A leucine, an oily residue with no hydrogen-bonding groups on its side chain, sits at the end of a helical stretch rich in polar and charged residues. That stretch and the loop after it form the site on our target, a type II toxin-antitoxin system VapC family toxin from Cyanophyceae.

Target sequence: MSSILLDTHAFIWMAEDDSKLPLSVKSQIESTENVFVSIVSFWEIALKSQKERVFLEIDFNEIEARFALTRFKLLDISIQDTIRVYNLPFYLKEHRDPFDRLLISQAINRSLPLASCDKAFDAYPIEKVWA

The starting minibinder, 86 residues long: QELSEDERRRLRIILRALEEFPSRSLLKSFARSAAFLLRFNPFTEEEKEALEEIAEKAKEAAESGEDVEEAAEKVMEEIRRFLESS

The predicted pose of the binder on its target:
């Protein structure tokens, strides 16, 4: 597999070496040439870290430098991603999360497998990667 | 050859972070990650040697008893020198 997109939790668990990330998924990420993390995930982390204070263990002011120390690549949002969001169906109530809708749209538009344990993503035409 | 645009951009991001938010944890993370990056990126031998030197100084700075801003400045100076020479 030449490319993969991480959802927010998969990124956090990979970065923190958290056991919630299954070993098989971790191995697949480590063997993938291009590993992407969306700017949407950083937006989600920023907002949740303000509310919960303990959403991320490191100081969020350091997040860009810490990301730069990884081999992961940043995936920006394009206008076409927003068009995809506009056309993305609502199959379940939990499909209203704007962070998730943007991640799904980015994955669809770029034909990227998405590393996620979230079953709500199963309704969309994406390749979901999980144990 | 020359350091890629991506690697230069990463080093500039790290430099800016050390300037604004110096921390021993970040210096330690940089030292560990530099060694990893050397294994998986096409650096010239001169670039590898320079980055190894920077990584060593970052490790020493992270472990020193000196003030964190002073420790970070030593590493920042080496990064600036590397960026200007390559």
């Amino acid at each position: 597999m030449s490319s993969i997109l991480l959802d927010t939790h998969a990124f956090i668990w990979m970065a923190e070496d958290d056991s919630k990330l299954p070993l098989s998924v971790k191995s697949q990420i480590e063997s993938t040439e291009n590993v992407f993390v969306s700017i949407v995930s950083f937006w989600e982390i920023a907002l949740k870290s303000q509310k919960e204070r303990v959403f991320l263990e490191i100081d969020f002011n350091e997040i860009e430098a810490r990301f730069a120390l990884t081999r992961f690549k940043l995936l920006d949002i394009s206008i076409q991603d927003t068009i995809r969001v506009y056309n993305l169906p609502f199959y379940l109530k939990e499909h209203r999360d704007p962070f998730d809708r943007l991640l799904i749209s980015q994955a669809i538009n770029r034909s990227l497998p998405l590393a996620s344990c979230d079953k709500a993503f199963d309704a969309y035409p994406i390749e979901k990667v999980w144990a | 050859q020359e350091l890629s645009e991506d690697e230069r951009r990463r080093l500039r991001i790290i430099l800016r972070a050390l300037e604004e938010f110096p921390s021993r944890s970040l210096l330690k993370s940089f030292a560990r990650s530099a060694a990893f990056l050397l294994r998986f990126n096409p650096f010239t031998e001169e670039e590898k040697e320079a980055l190894e030197e920077i990584a060593e100084k970052a490790k020493e700075a992270a472990e020193s008893g000196e003030d964190v801003e002073e420790a970070a400045e030593k590493v920042m100076e080496e990064i600036r020198r590397f960026l200007e020479s390559s």

Every structure and binding effect described here is predicted by computation, with nothing measured.

At the outset, the binder's first helix lays Arg10, Ile13 and Ile14 against target Glu64, Ala68 and Leu69. The following loop meets target Asn61 and Glu62, and the second helix covers target Ala65, Arg66 and Leu69. Each round makes swaps in the best design so far, the parent sequence, which changes only when a variant outranks it.

Q: What comes of p.Ile14Val with p.Asn41Trp?

A: The modelled interface improves, and both swaps are kept. The smaller Val14 rests on target Ala65 as well as Leu69, while Trp41, in a loop, grazes target Ala68. Binder Arg10 gains hydrogen bonds to the target backbone at Phe67 and Phe72, and Ser25's backbone bonds to target Arg66. Either swap could be responsible.

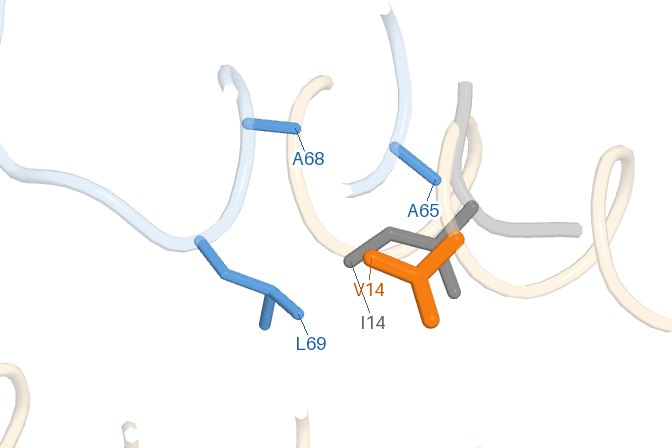
p.Ile14Val (old side chain gray, new orange) beside target Ala65, Ala68 and Leu69 (blue). Dashes in these pictures mark polar contacts in a single prediction; the description keeps to bonds found in a majority of the models.

Q: How do p.Glu2Lys and p.Leu37Met fare?

A: The predicted effect is about neutral, so the parent sequence stands. Position 2 has no lasting target contact either way, and methionine, also hydrophobic, takes over leucine's place against target Leu69.

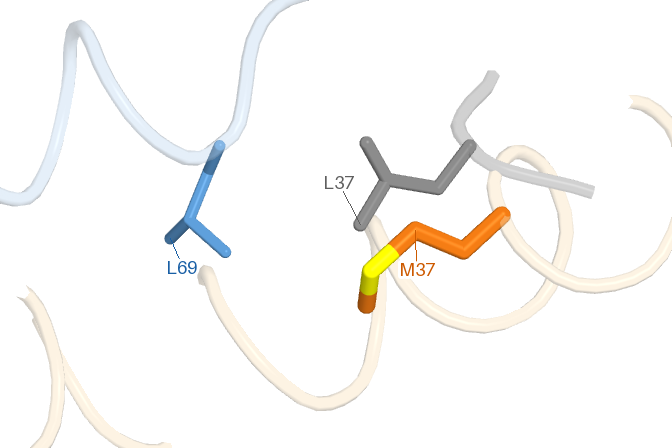
p.Leu37Met next to target Leu69.

Q: What about p.Ser25Asn and p.Leu26Thr in the second helix?

A: The variant is far inferior by the score, and cannot be placed reliably on the target. Ser25 had hydrogen-bonded to target Arg66, and Leu26 had covered target Ala65. A short, polar threonine may make a poor cover for alanine's methyl group.

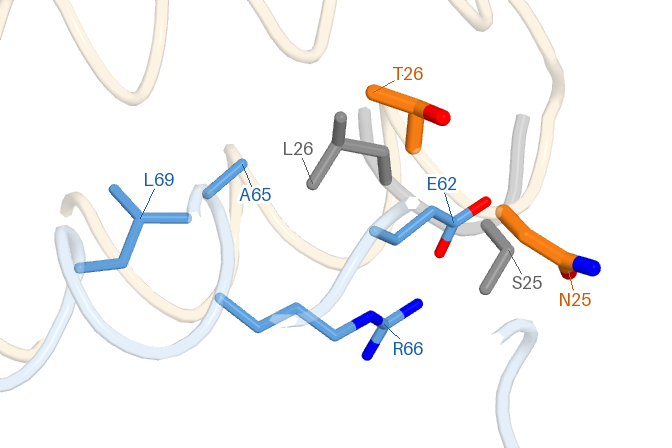
p.Leu26Thr and p.Ser25Asn overlaid on the parent's pose, with target Glu62, Ala65, Arg66 and Leu69.

Q: What happens with p.Phe21Tyr and p.Ala34Val?

A: The predicted effect is positive, and both join the parent sequence. In the loop, Tyr21 leans on target Asn61 as phenylalanine did, while position 34 still lacks a steady target contact. A hydroxyl may suit this polar edge, but the contacts do not explain the gain.

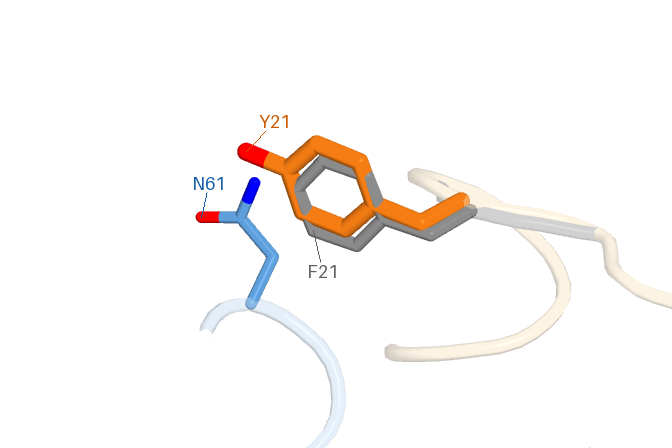
p.Phe21Tyr beside target Asn61.

Q: Where do p.Leu26Glu and p.Ser29Leu lead?

A: The modelled interface deteriorates sharply, leaving no dependable pose. Glutamate would put a charge against target Ala65, and leucine adds bulk where Ser29 only brushed target Arg66 and Leu69. Either could spoil the fit.

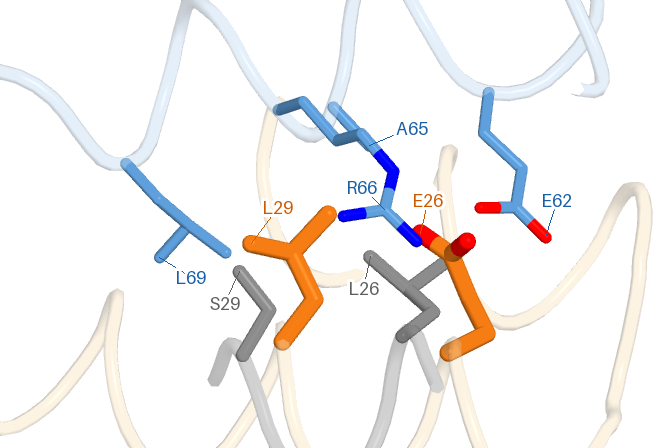
p.Ser29Leu and p.Leu26Glu superimposed on the parent's pose, near target Glu62, Ala65, Arg66 and Leu69.

Q: What if p.Tyr21Phe and p.Trp41Asn restore two starting residues?

A: The predicted effect is strongly negative. Position 21 still meets target Asn61, and neither residue at 41 holds a steady contact. Elsewhere, binder Arg16 gains a salt bridge to target Glu64, but Arg10 loses its bonds to target Phe67 and Phe72, and Leu37 leaves target Leu69. The harm seems indirect.

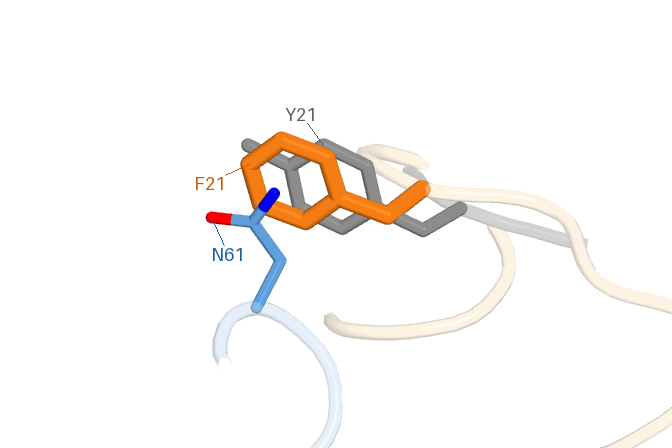
p.Tyr21Phe with target Asn61.

Q: How does the design take p.Tyr21His with p.Leu26Ala?

A: By the score it is far inferior, and its placement becomes uncertain. Both side chains shrink, plausibly giving up contact with target Asn61 and Ala65, respectively.

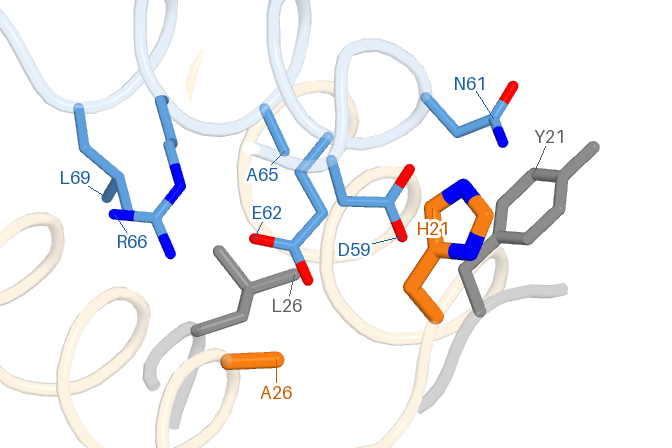
p.Leu26Ala and p.Tyr21His laid over the parent's pose, with target residues including Asn61 and Ala65.

Q: And p.Ile13Leu with p.Phe30Tyr?

A: The modelled interface deteriorates badly, with no trustworthy pose. Ile13 had lain against target Glu64 and Ala68, and Phe30 against target Leu69. Moving a branch or bringing a hydroxyl to an oily contact may be enough to upset close packing.

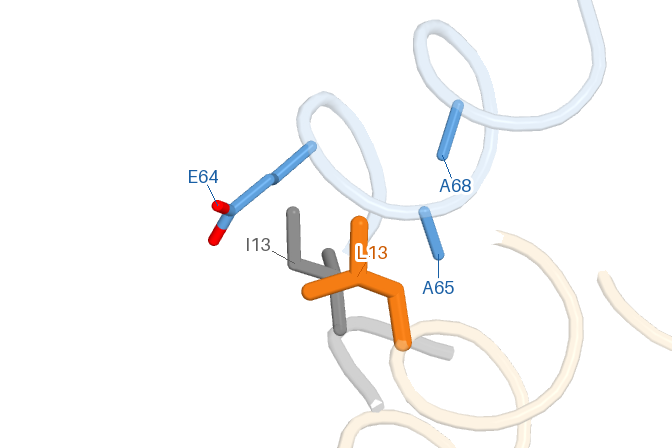
p.Ile13Leu among target Glu64, Ala65 and Ala68.

Q: What do p.Arg10Thr and p.Val14Ile do?

A: They have a large negative predicted effect. Arg10 had hydrogen-bonded to the target backbone at Phe67, Ala68, Thr70 and Phe72. Threonine touches target Ala68 and Leu69 but keeps only the Ala68 bond, probably for lack of reach. Ile14 retains valine's partners.

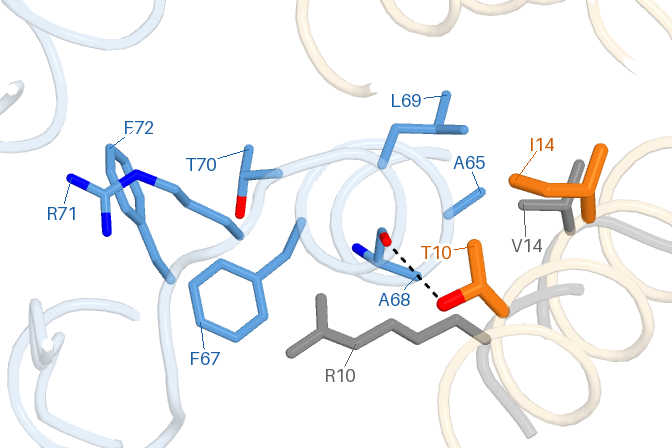
p.Arg10Thr and p.Val14Ile with target Ala65 and Phe67 through Phe72.

Q: What follows from p.Arg10Met and p.Ala17Leu?

A: This pair is far inferior by the score, and no convincing pose emerges. Methionine is long but cannot donate arginine's hydrogen bonds. Leucine may also crowd target Ala65, which Ala17 just skimmed from the first helix.

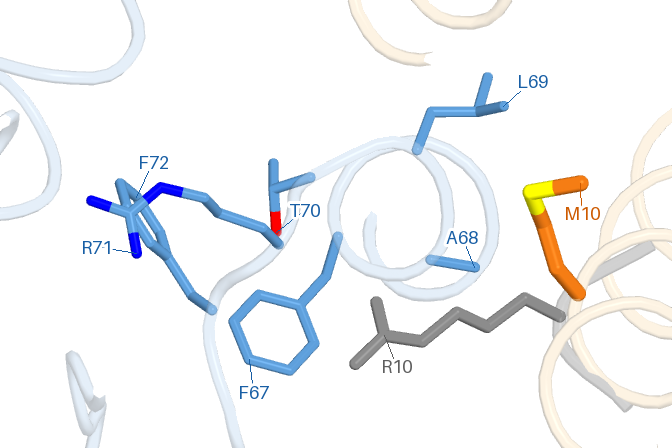
p.Arg10Met set onto the parent's pose, beside target Phe67 through Phe72.

Q: How about p.Arg10Gln with p.Phe30Ile?

A: The modelled interface deteriorates greatly. Gln10 stays against target Ala68 but, although polar, makes none of the backbone bonds. Ile30 hardly reaches target Leu69, and binder Leu26 loses target Ala65, so both helices give up contacts.

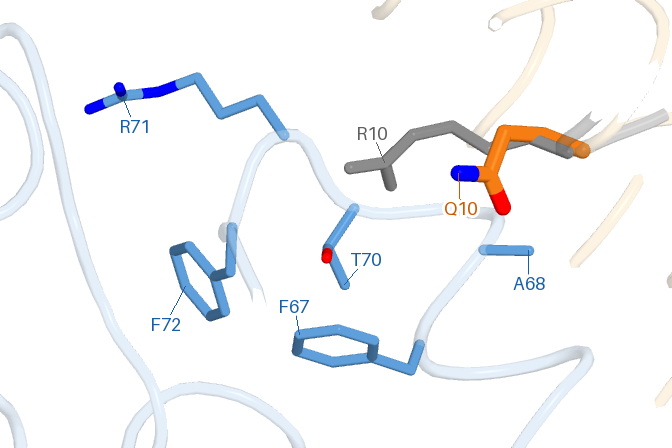
p.Arg10Gln near target Phe67, Ala68 and Thr70 through Phe72.

Q: What is the result of p.Ala17Lys and p.Ser25Glu?

A: The predicted effect is heavily negative, and the pose is unresolved. Glutamate could in principle pair with target Arg66, serine's former partner, but may be too long here. Lysine, meanwhile, brings bulk and charge near target Ala65.

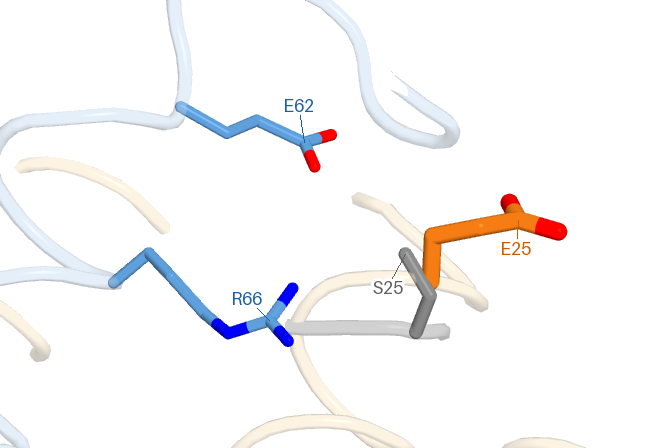
p.Ser25Glu alongside target Glu62 and Arg66.

Q: How do p.Arg10Ala and p.Ser29Ile compare with the parent sequence?

A: They are much inferior by the score. Ala10 touches target Ala68 without the backbone bonds, and Ile29 only skims target Arg66 and Leu69, as serine did. Binder Leu37 loses target Leu69, and a new salt bridge from Arg16 to target Glu64 does not compensate.

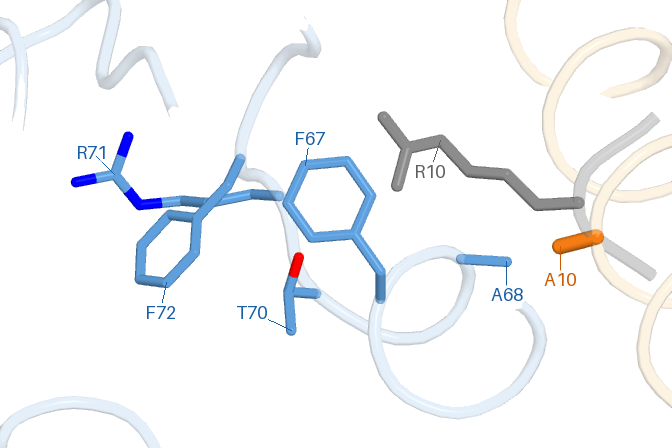
p.Arg10Ala facing target Phe67, Ala68 and Thr70 through Phe72.

Q: What of p.Arg10Val with p.Ser23Gly?

A: The modelled interface deteriorates severely, and the binder finds no reliable position. Neither replacement can make side-chain hydrogen bonds, which Arg10 had formed with the target backbone and Ser23 with target Glu62.

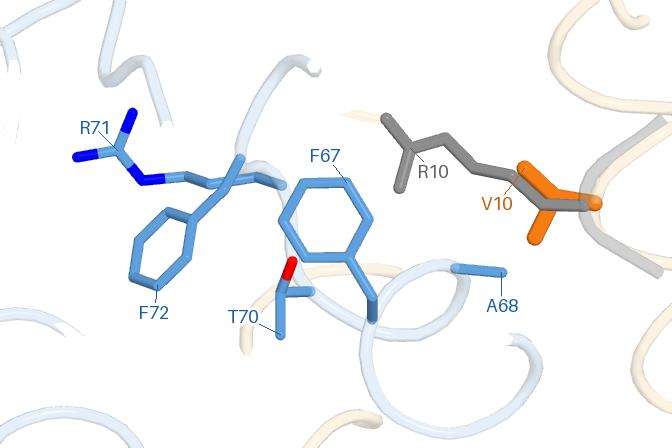
p.Arg10Val by target Phe67, Ala68 and Thr70 through Phe72.

Q: How do p.Ser33Ala and p.Ser85Ala turn out?

A: Their predicted effect is strongly negative. Ala33 still meets target Leu69, and position 85, in the fourth helix, has no stable target contact. Binder Ser29 gains a bond to target Arg66, while Arg10 loses target Phe67 and Leu37 loses target Leu69. The swapped residues' own contacts leave the drop unexplained.

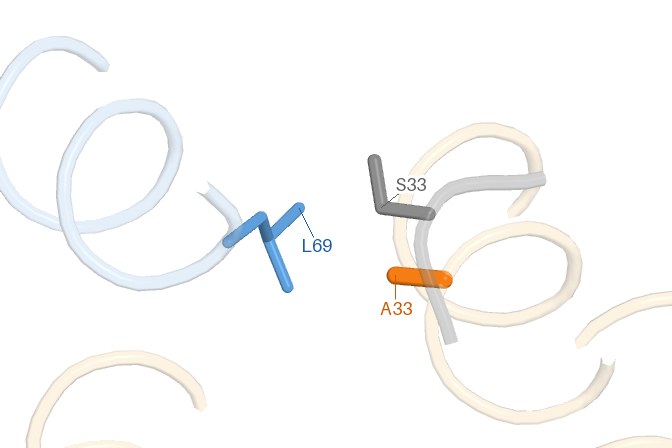
p.Ser33Ala beside target Leu69.

Q: What happens under p.Ser23Asp and p.Ser29Gly?

A: The design is far inferior by the score, with its pose in doubt. Aspartate may repel target Glu62, to which Ser23 had hydrogen-bonded, and glycine may loosen the second helix.

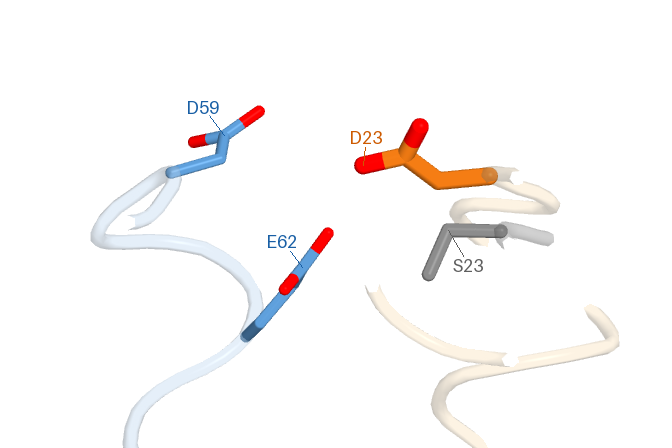
p.Ser23Asp with target Asp59 and Glu62.

Q: And p.Ala17Gly with p.Ser29Ala?

A: The modelled interface improves, and both swaps carry forward. Gly17 grazes target Ala65 as alanine did. Ala29 settles against target Arg66, which binder Leu26 now reaches too. A small, helix-friendly methyl group may suit arginine's hydrocarbon stem, though neither swap is tested alone.

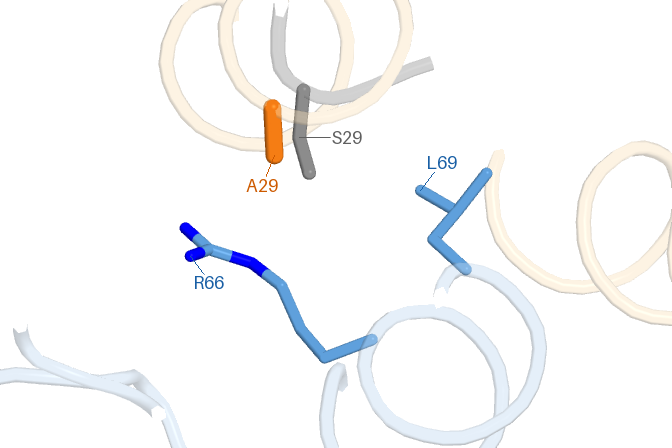
p.Ser29Ala next to target Arg66 and Leu69.

Q: What do p.Lys28Arg and p.Arg32Asp bring?

A: The variant is about level by the score, so neither is kept. These second-helix positions make no lasting target contact before or after, which may be why even a charge reversal is tolerated.

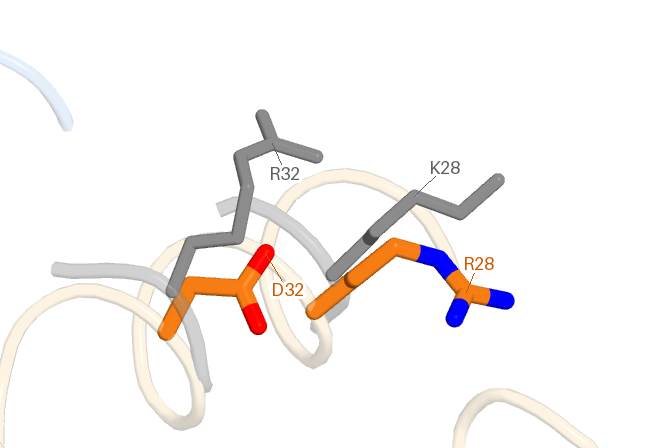
p.Arg32Asp and p.Lys28Arg, with no target residue near enough to draw.

The best design carries p.Ile14Val, p.Ala17Gly, p.Phe21Tyr, p.Ser29Ala, p.Ala34Val and p.Asn41Trp. It is far superior to the start by the score, and its interface is predicted with confidence.

Final sequence: QELSEDERRRLRIVLRGLEEYPSRSLLKAFARSVAFLLRFWPFTEEEKEALEEIAEKAKEAAESGEDVEEAAEKVMEEIRRFLESS

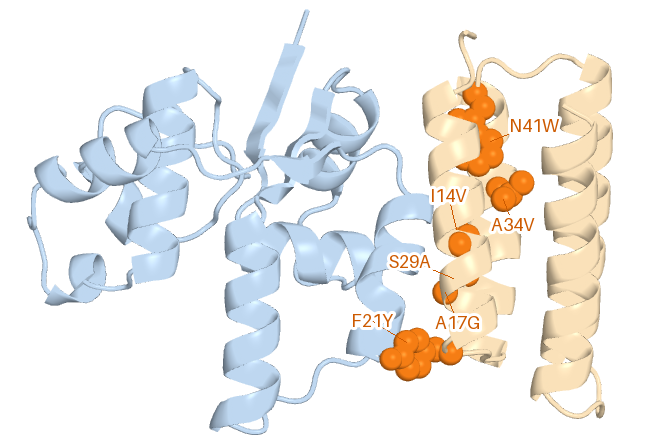
The final complex, with the target pale blue, the binder pale orange and side chains that differ from the start as orange spheres.

So what does this target want? Swaps come in pairs here, so lessons about single positions are inferences. The predictions favor arginine at binder position 10, long enough and rich enough in donors to bond with the target backbone where helix turns to loop. They also favor a fitted hydrophobic face: Ile13 on target Glu64 and Ala68, Leu26 on target Ala65 and Arg66, and Val14, Phe30 and Leu37 around target Leu69, joined by the small Ser33.

At the polar end, they favor Tyr21 against target Asn61, and serines at 23 and 25 to hydrogen-bond with target Glu62 and Arg66. Binder positions 17 and 29 do best small, as glycine and alanine. Val34 and Trp41 arrive in improved designs but have no clear interface role. The predictions argue against replacing Arg10, shortening or charging Leu26, adding bulk at 17 or 29, or putting acids at 23 or 25, and even conservative swaps at 13 and 30 deserve caution.